Designing a nanobody against an Anaerolineae nucleotidyltransferase domain

A tryptophan on a loop marks the binding site on our target, a nucleotidyltransferase domain-containing protein from an Anaerolineae bacterium. Nearby helices supply hydrophobic side chains and a glutamate. Every structure and outcome here is computed, and none has been tested experimentally.

Target sequence: MTDSVRDHLGIDDLIKDKREAIIQLAAQYGASNVRVFGSVARGDANESSDIDLLIDQDWSRLSGWGGMALVVALEELLGRKVDVATVEELKPHIQKQALKEAVRL

Starting nanobody: QVQLVESGGSLVQPGGSLRLSCAASGRTFIVLLFGWFRQAPGKEREFVAAITLSGGYTNYADSAKGRFTLSRDNTKNTVYLQMNSLKPDDTAVYYCAALVRYKVGGLPVLQIYWGQGTQVTVSS

Modelled complex:
């Protein structure tokens, strides 16, 4: 199954050995408690899947620049689209599932 | 490594318009994100607006929305801030920022660079 179509991908496939780098990068922008959720956390991602991250932020430090810079830097590190959110930014009907499946890095 | 030079700051009347430019120069680099910040006398530097490499994602501070427009020219490594309907409260030194990728010994490095600022004054 891995020789022609790459699917059912998880954290070990898409994050690999970059956990520490992600945590350090997030901390530079005032973000902590980095967790993966969505298809990557469930192990059902594919080669085109986004990486969905949940974070906690120090509200007094975050700016429009900081949020954009963190996403851009994470995309450079991971080589694919990255979505970053706090729990409060998720739609209410998504929050329960995201928290249930979240995997702390 | 990379230098940012802002230009276009001037004295304008309330209601007027002004276009700021910020050009990035240096050896072999890509600007992943351009931003504008401003600092009025006695205040902390505050975010104004930012634009990604593709130009598809922009973010504006509430004070800028509807009045300011970002654009970028990737062939010149330049970002522009079109400021319309200017108010006295827009008086500040405007600073360009860039999140830049370049390579050192073949390895990618990400770094934030800042310009020295350009003065915008809005008064009658």
């Amino acid at each position: 199954m891995t020789d022609s179509v790459r699917d059912h991908l998880g954290i070990d496939d898409l994050i690999k050995d970059k956990r520490e780098a992600i945590i350090q990068l997030a901390a530079q922008y005032g973000a902590s408690n980095v967790r993966v959720f969505g298809s990557v956390a469930r192990g059902d991602a594919n080669e085109s899947s986004d990486i969905d991250l949940l974070i906690d932020q120090d509200w007094s430090r975050l700016s429009g620049w900081g949020g954009m810079a963190l996403v851009v830097a994470l995309e450079e590190l991971l080589g694919r689209k990255v979505d970053v959110a706090t729990v409060e930014e998720l739609k209410p009907h998504i929050q329960k599932q995201a928290l249930k499946e979240a995997v702390r890095l | 490594q990379v230098q940012l030079v802002e230009s276009g700051g001037s004295l304008v009347q309330p209601g007027g318009s002004l276009r700021l430019s910020c050009a990035a120069s240096g050896r072999t680099f890509i600007v992943l994100l351009f931003g504008w910040f401003r600092q009025a006398p006695g205040k902390e530097r505050e975010f104004v607006a930012a634009i990604t490499l593709s130009g598809g994602y922009t973010n504006y501070a509430d004070s800028a929305k509807g009045r300011f427009t970002l654009s970028r020219d990737n062939t010149k490594n330049t970002v522009y801030l079109q400021m319309n309907s200017l108010k006295p409260d827009d008086t500040a030194v405007y600073y360009c920022a860039a999140l830049v990728r370049y390579k050192v010994g073949g390895l990618p490095v990400l770094q934030i660079y800042w310009g020295q600022g350009t003065q915008v004054t809005v008064s009658s």

Numbering is sequential along each chain, with no antibody scheme. The nanobody meets the target's Trp65, Met68, Ala69, Val72, Ala73 and Glu76 through its three binding loops (CDR1 to CDR3) and part of its framework. Each round mutates the parent sequence, the best binder so far, and is compared with it.

Round 1. Leu32Phe and Gly35Glu in CDR1 accompany Ala98Gly in CDR3. Leu32 rests against the target's Val72 and Glu76, while the other two graze its Trp65. Upon these mutations, the complex is predicted to form far less readily. No reliable pose emerges, and the blame cannot be divided.

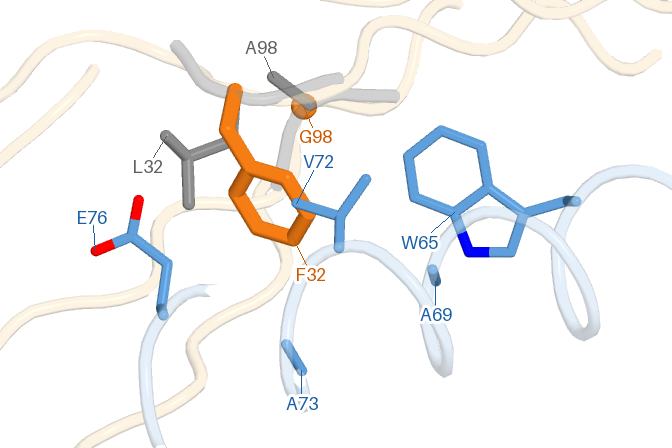
Leu32Phe and Ala98Gly overlaid on the parent's pose near target Trp65, Val72 and Glu76, with old side chains gray, new ones orange and target residues blue. In every panel, a dashed line is a polar contact in that particular model; the text goes by what most predictions agree on, which may be fewer bonds.

Round 2. Val104Leu alters a CDR3 residue with no lasting target contact. Were the binder to adopt it, predicted binding would hardly change. Leucine finds no partner either, and the parent stays.

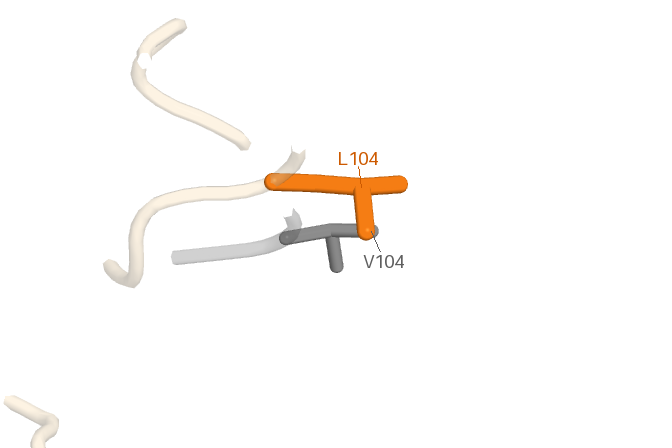
Val104Leu, with no target residue close enough to draw.

Round 3. Leu33Ile and Phe34Arg in CDR1 join Arg101Pro in CDR3. Leu33 lies against the target's Trp65, Met68 and Ala69, Phe34 brushes Trp65, and Arg101 forms a salt bridge with Glu76. If the binder undergoes all three, the complex is expected to form less readily. Its pose is uncertain. Proline cannot keep the salt bridge, but any of the three could be responsible.

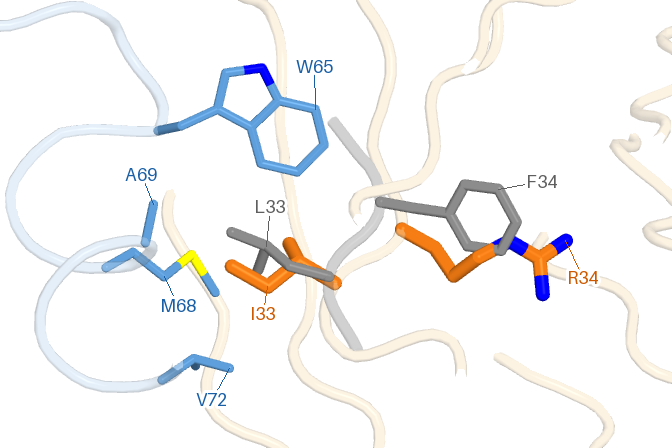
Leu33Ile and Phe34Arg beside target Trp65, Met68, Ala69 and Val72.

Round 4. Gly35Tyr replaces the glycine that skims the target's Trp65. By the model's reckoning, this variant is a much weaker binder than the parent, with no dependable placement. There is probably little room for a side chain here, which would also fit the glutamate in round 1.

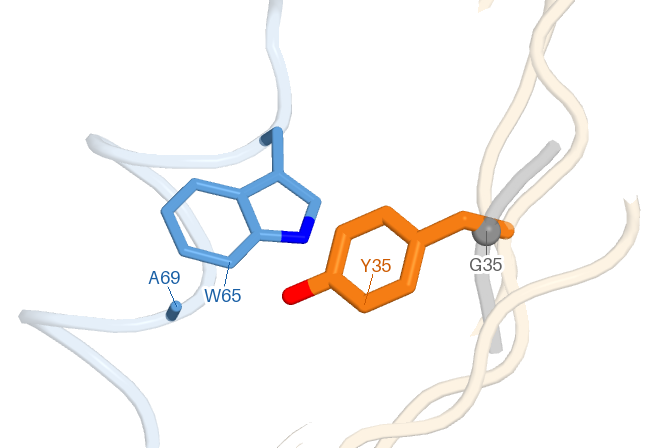
Gly35Tyr near target Trp65 and Ala69.

Round 5. Leu33Gln and Phe34Leu, at the CDR1 positions facing the target's Trp65, come with Tyr57Lys in CDR2, where tyrosine lightly touches its Met68 and Lys81. Upon these mutations, the modelled complex forms far less readily and has no clear geometry. Polar glutamine may suit the hydrophobic patch poorly, though its effect is not isolated.

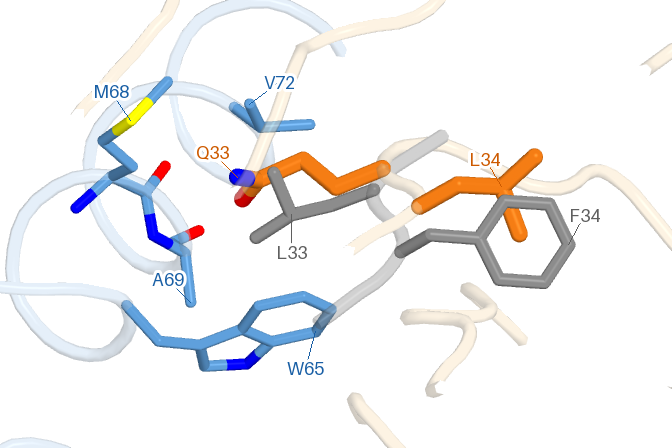
Leu33Gln and Phe34Leu near target Trp65, Met68, Ala69 and Val72.

Round 6. Ile30Lys changes a CDR1 residue that has no regular target partner. Were the binder to take it on, the predicted result would be improved binding. Lys30 forms a salt bridge with the target's Glu76, and this charge pairing probably explains the gain. The binder's Arg101 also settles against Glu76, while its Leu99 leaves Val72 and its Leu110 leaves Glu76. This variant becomes the parent.

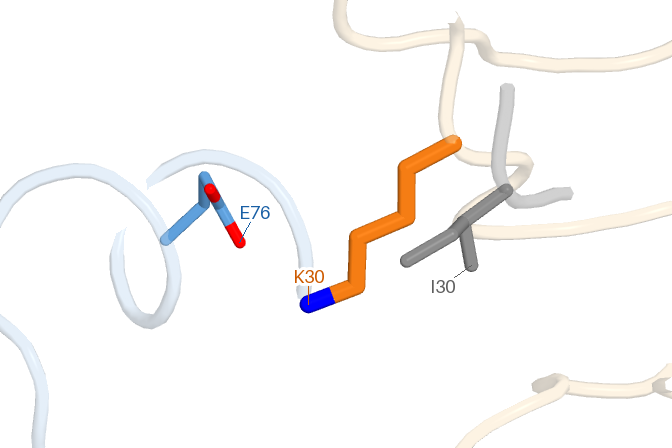
Ile30Lys beside target Glu76.

Round 7. Leu32Phe, Leu33Phe and Phe34Gly rewrite the CDR1 stretch covering the target from Trp65 to Glu76. If the binder undergoes these, the complex is expected to form far less readily. The model cannot place it with confidence. Two new rings may crowd the helix, or losing Phe34 may unsettle the binder's fold.

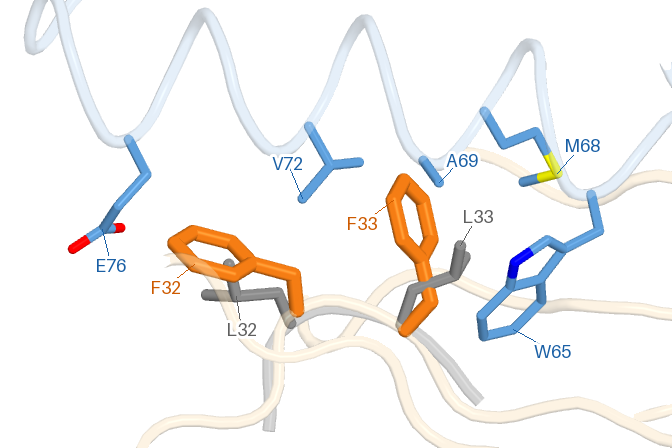
Leu32Phe and Leu33Phe overlaid on the parent's pose near target Trp65, Met68, Val72 and Glu76.

Round 8. Leu32Met alone changes the leucine against the target's Val72 and Glu76. By the model's reckoning, the variant binds more weakly than the parent. Methionine keeps Val72 but loses Glu76, although the binder's Leu99 regains Val72. Branched leucine seems to fit this spot better than a flexible chain.

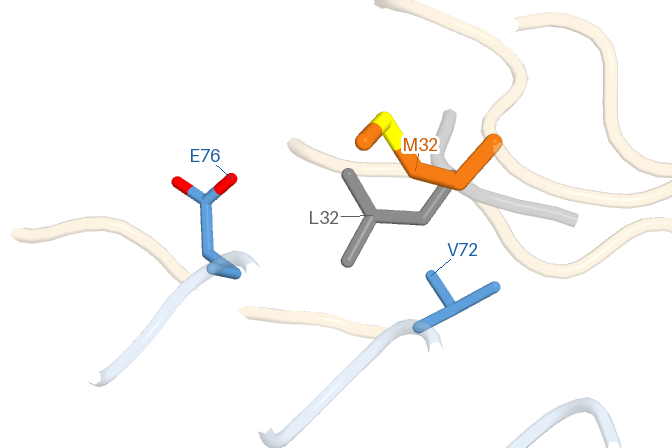
Leu32Met beside target Val72 and Glu76.

Round 9. Phe34Tyr adds a hydroxyl to a ring at the fringe of the target's Trp65. Upon this mutation, the complex is predicted to form less readily. Tyrosine makes the same glancing contact, so the contacts do not explain the loss.

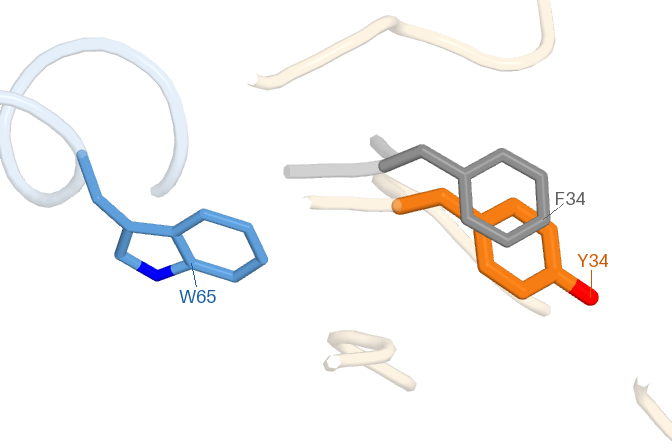
Phe34Tyr near target Trp65.

Round 10. Ala50Tyr enlarges a CDR2 residue that sits against the target's Met68. Were the binder to take it on, the result would be a large loss of predicted binding. No convincing pose remains, probably because the ring cannot fit where a methyl group did.

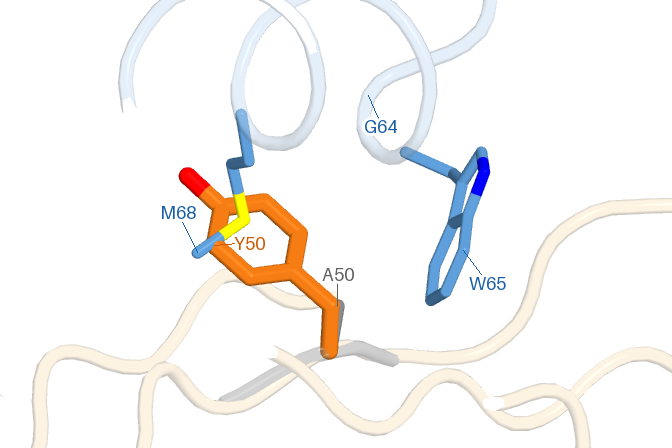
Ala50Tyr overlaid on the parent's pose near target Gly64, Trp65 and Met68.

Round 11. Leu32His, Thr52Arg and Leu110Val span all three loops. Leu32 contacts the target's Val72 and Glu76, Thr52 grazes Met68 and Val72, and Leu110 meets Ala73. If the binder undergoes all three, the modelled complex forms far less readily. With the pose unresolved, we can only suspect the more polar side chains near Val72 or the shorter reach at 110.

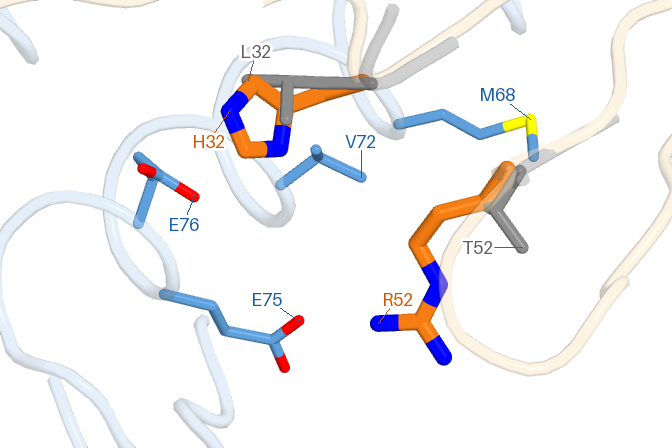
Thr52Arg and Leu32His overlaid on the parent's pose near target Met68, Val72, Glu75 and Glu76.

Round 12. Leu33His alone replaces the leucine among the target's Trp65, Met68 and Ala69. By the model's reckoning, this is a far weaker binder, with no trustworthy pose. A polar ring likely matches this patch poorly. Together with the isoleucine, glutamine and phenylalanine variants, it suggests that leucine's shape matters as well as its hydrophobicity.

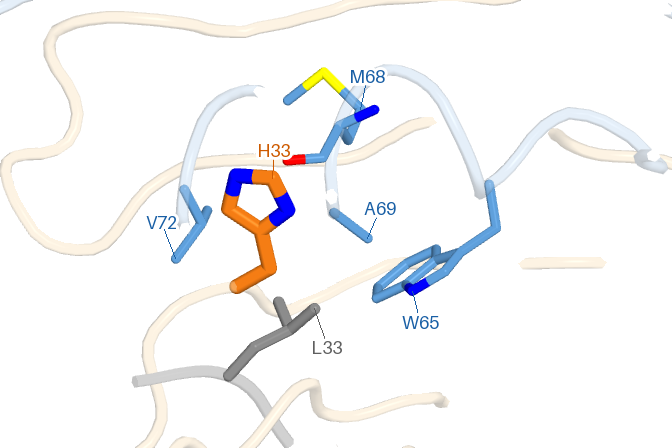
Leu33His among target Trp65, Met68, Ala69 and Val72.

Round 13. Leu110Phe changes a CDR3 residue whose only firm contact is the target's Ala73. Upon this mutation, the complex is predicted to form more readily. The ring reaches the target's Leu25, Ala73, Glu76 and Leu77, and the binder's Lys30 nestles against Glu76. Phenylalanine apparently covers hydrophobic surface that leucine leaves open. This variant is the new parent.

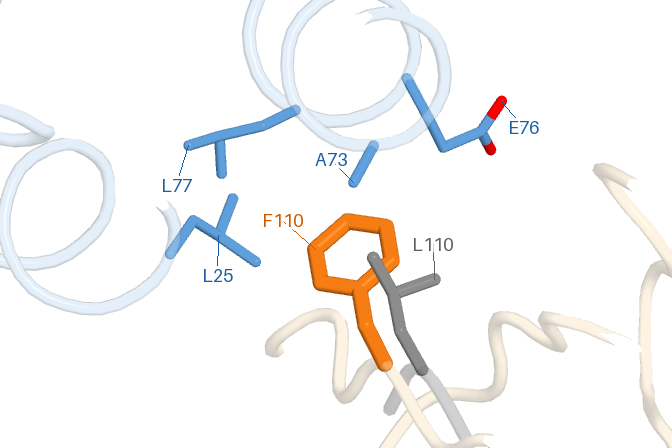
Leu110Phe with target Leu25, Ala73, Glu76 and Leu77.

Round 14. Phe110Glu exchanges that ring, lying against the target's Leu25 and its neighbors, for an acid. Were the binder to take it on, predicted binding would fall sharply. Glutamate only brushes the target's Tyr29 and Ala73, and the binder's Lys30 loses its snug fit against Glu76. Lost hydrophobic contact is the likely cause, perhaps with repulsion from Glu76.

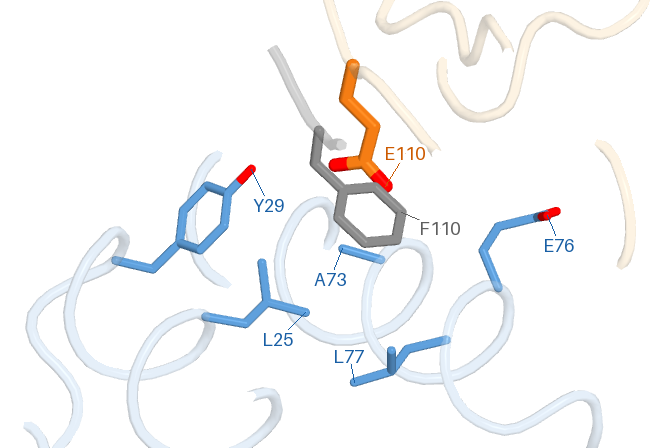
Phe110Glu near target Leu25, Tyr29, Ala73, Glu76 and Leu77.

Round 15. Ala97Gly, Leu99Arg and Phe110His all lie in CDR3. Ala97 and Leu99 contact the target's Trp65, Leu99 also meets Ala69, and Phe110 covers the Leu25 patch. If the binder undergoes these, the complex is expected to form far less readily. No pose is credible, perhaps because three hydrophobic contacts are disturbed together.

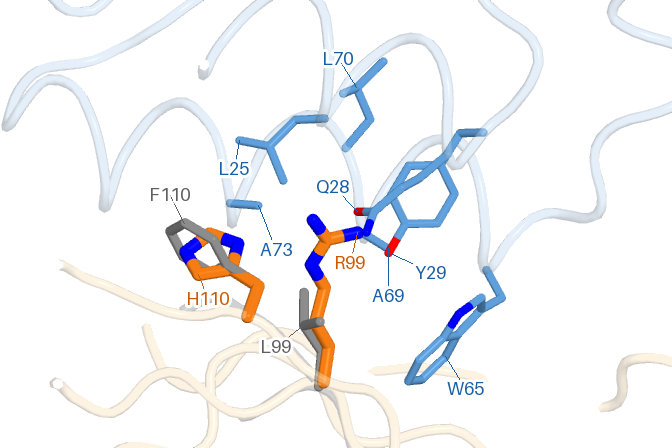
Phe110His and Leu99Arg overlaid on the parent's pose near target Leu25, Tyr29, Trp65, Ala69 and Ala73.

Round 16. Lys30Ile and Phe110Leu restore the starting residues facing the target's Glu76 and Leu25 patch, while Gly106Ser alters a CDR3 position without steady contacts. By the model's reckoning, the variant binds more weakly than the parent. The salt bridge from position 30 disappears, Leu110 keeps only Ala73, and Ser106 finds no partner. The two reversions probably account for the loss, consistent with rounds 6 and 13.

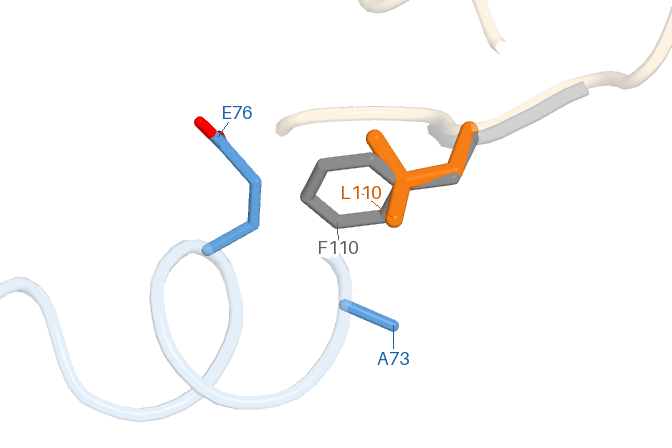
Phe110Leu near target Ala73 and Glu76, with the parent overlaid on the new pose.

Round 17. Arg101Val, Lys103Tyr and Ile112Asp all change CDR3. Arg101 has its salt bridge to the target's Glu76, Lys103 has no stable partner, and Ile112 leans on Trp65. Upon these mutations, the complex is predicted to form more readily. Val101 still touches Glu76, Tyr103 hydrogen-bonds to it, and Asp112 hydrogen-bonds to Trp65, presumably through the indole NH. The fit also shifts: the binder's Ala50 and Phe37 gain Trp65 and Gly64 respectively, its Phe47 loses both, and its Leu33 trades Ala69 for Val72. The hydrogen bonds may outweigh the lost salt bridge, but no single mutation can be credited. All three enter the parent.

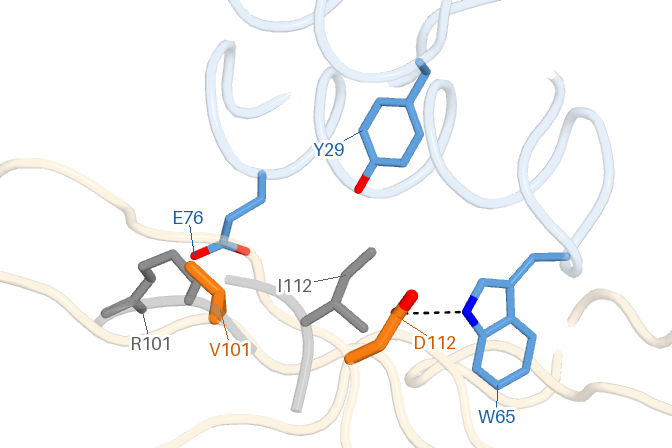
Ile112Asp and Arg101Val with target Tyr29, Trp65 and Glu76.

Round 18. Thr52Val swaps a hydroxyl for a methyl in CDR2, at the edge of the target's Met68 and Val72. Were the binder to take it on, predicted binding would be about the same. The similarly shaped valine touches both just as lightly, and although the binder's Phe47 gains Met68, the parent stays.

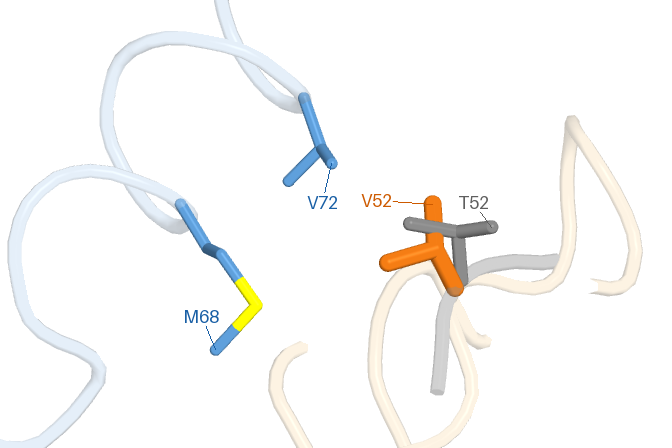
Thr52Val near target Met68 and Val72.

The best design comes from round 17 and carries Ile30Lys, Arg101Val, Lys103Tyr, Leu110Phe and Ile112Asp. It is predicted to bind far better than the start, with a confidently modelled interface.

Final nanobody: QVQLVESGGSLVQPGGSLRLSCAASGRTFKVLLFGWFRQAPGKEREFVAAITLSGGYTNYADSAKGRFTLSRDNTKNTVYLQMNSLKPDDTAVYYCAALVVYYVGGLPVFQDYWGQGTQVTVSS

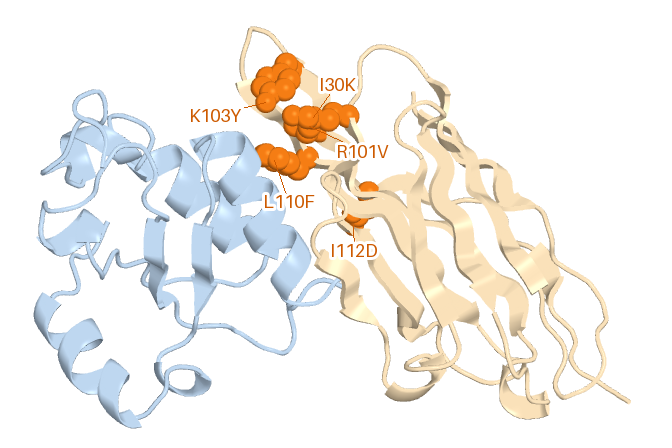
The final complex, with the target pale blue, the binder pale orange and side chains that differ from the start as orange spheres.

What does this target want? Around its Trp65 and Met68, the predictions favor a close hydrophobic fit from the binder's Leu33, Phe37, Ala50, Ala97 and Leu99, with Asn59 against Met68 and Asp112 accepting a hydrogen bond from Trp65. Its Val72 is best served by leucine at binder position 32, and its Leu25 and Ala73 by a large nonpolar ring at 110. Its Glu76 favors a positive partner at 30, joined in the best design by Val101 and a hydrogen bond from Tyr103, which were tested only together with Asp112. The predictions argue against bulk at binder positions 35 and 50, replacing Leu32, Leu33 or Phe34, and an acid at 110.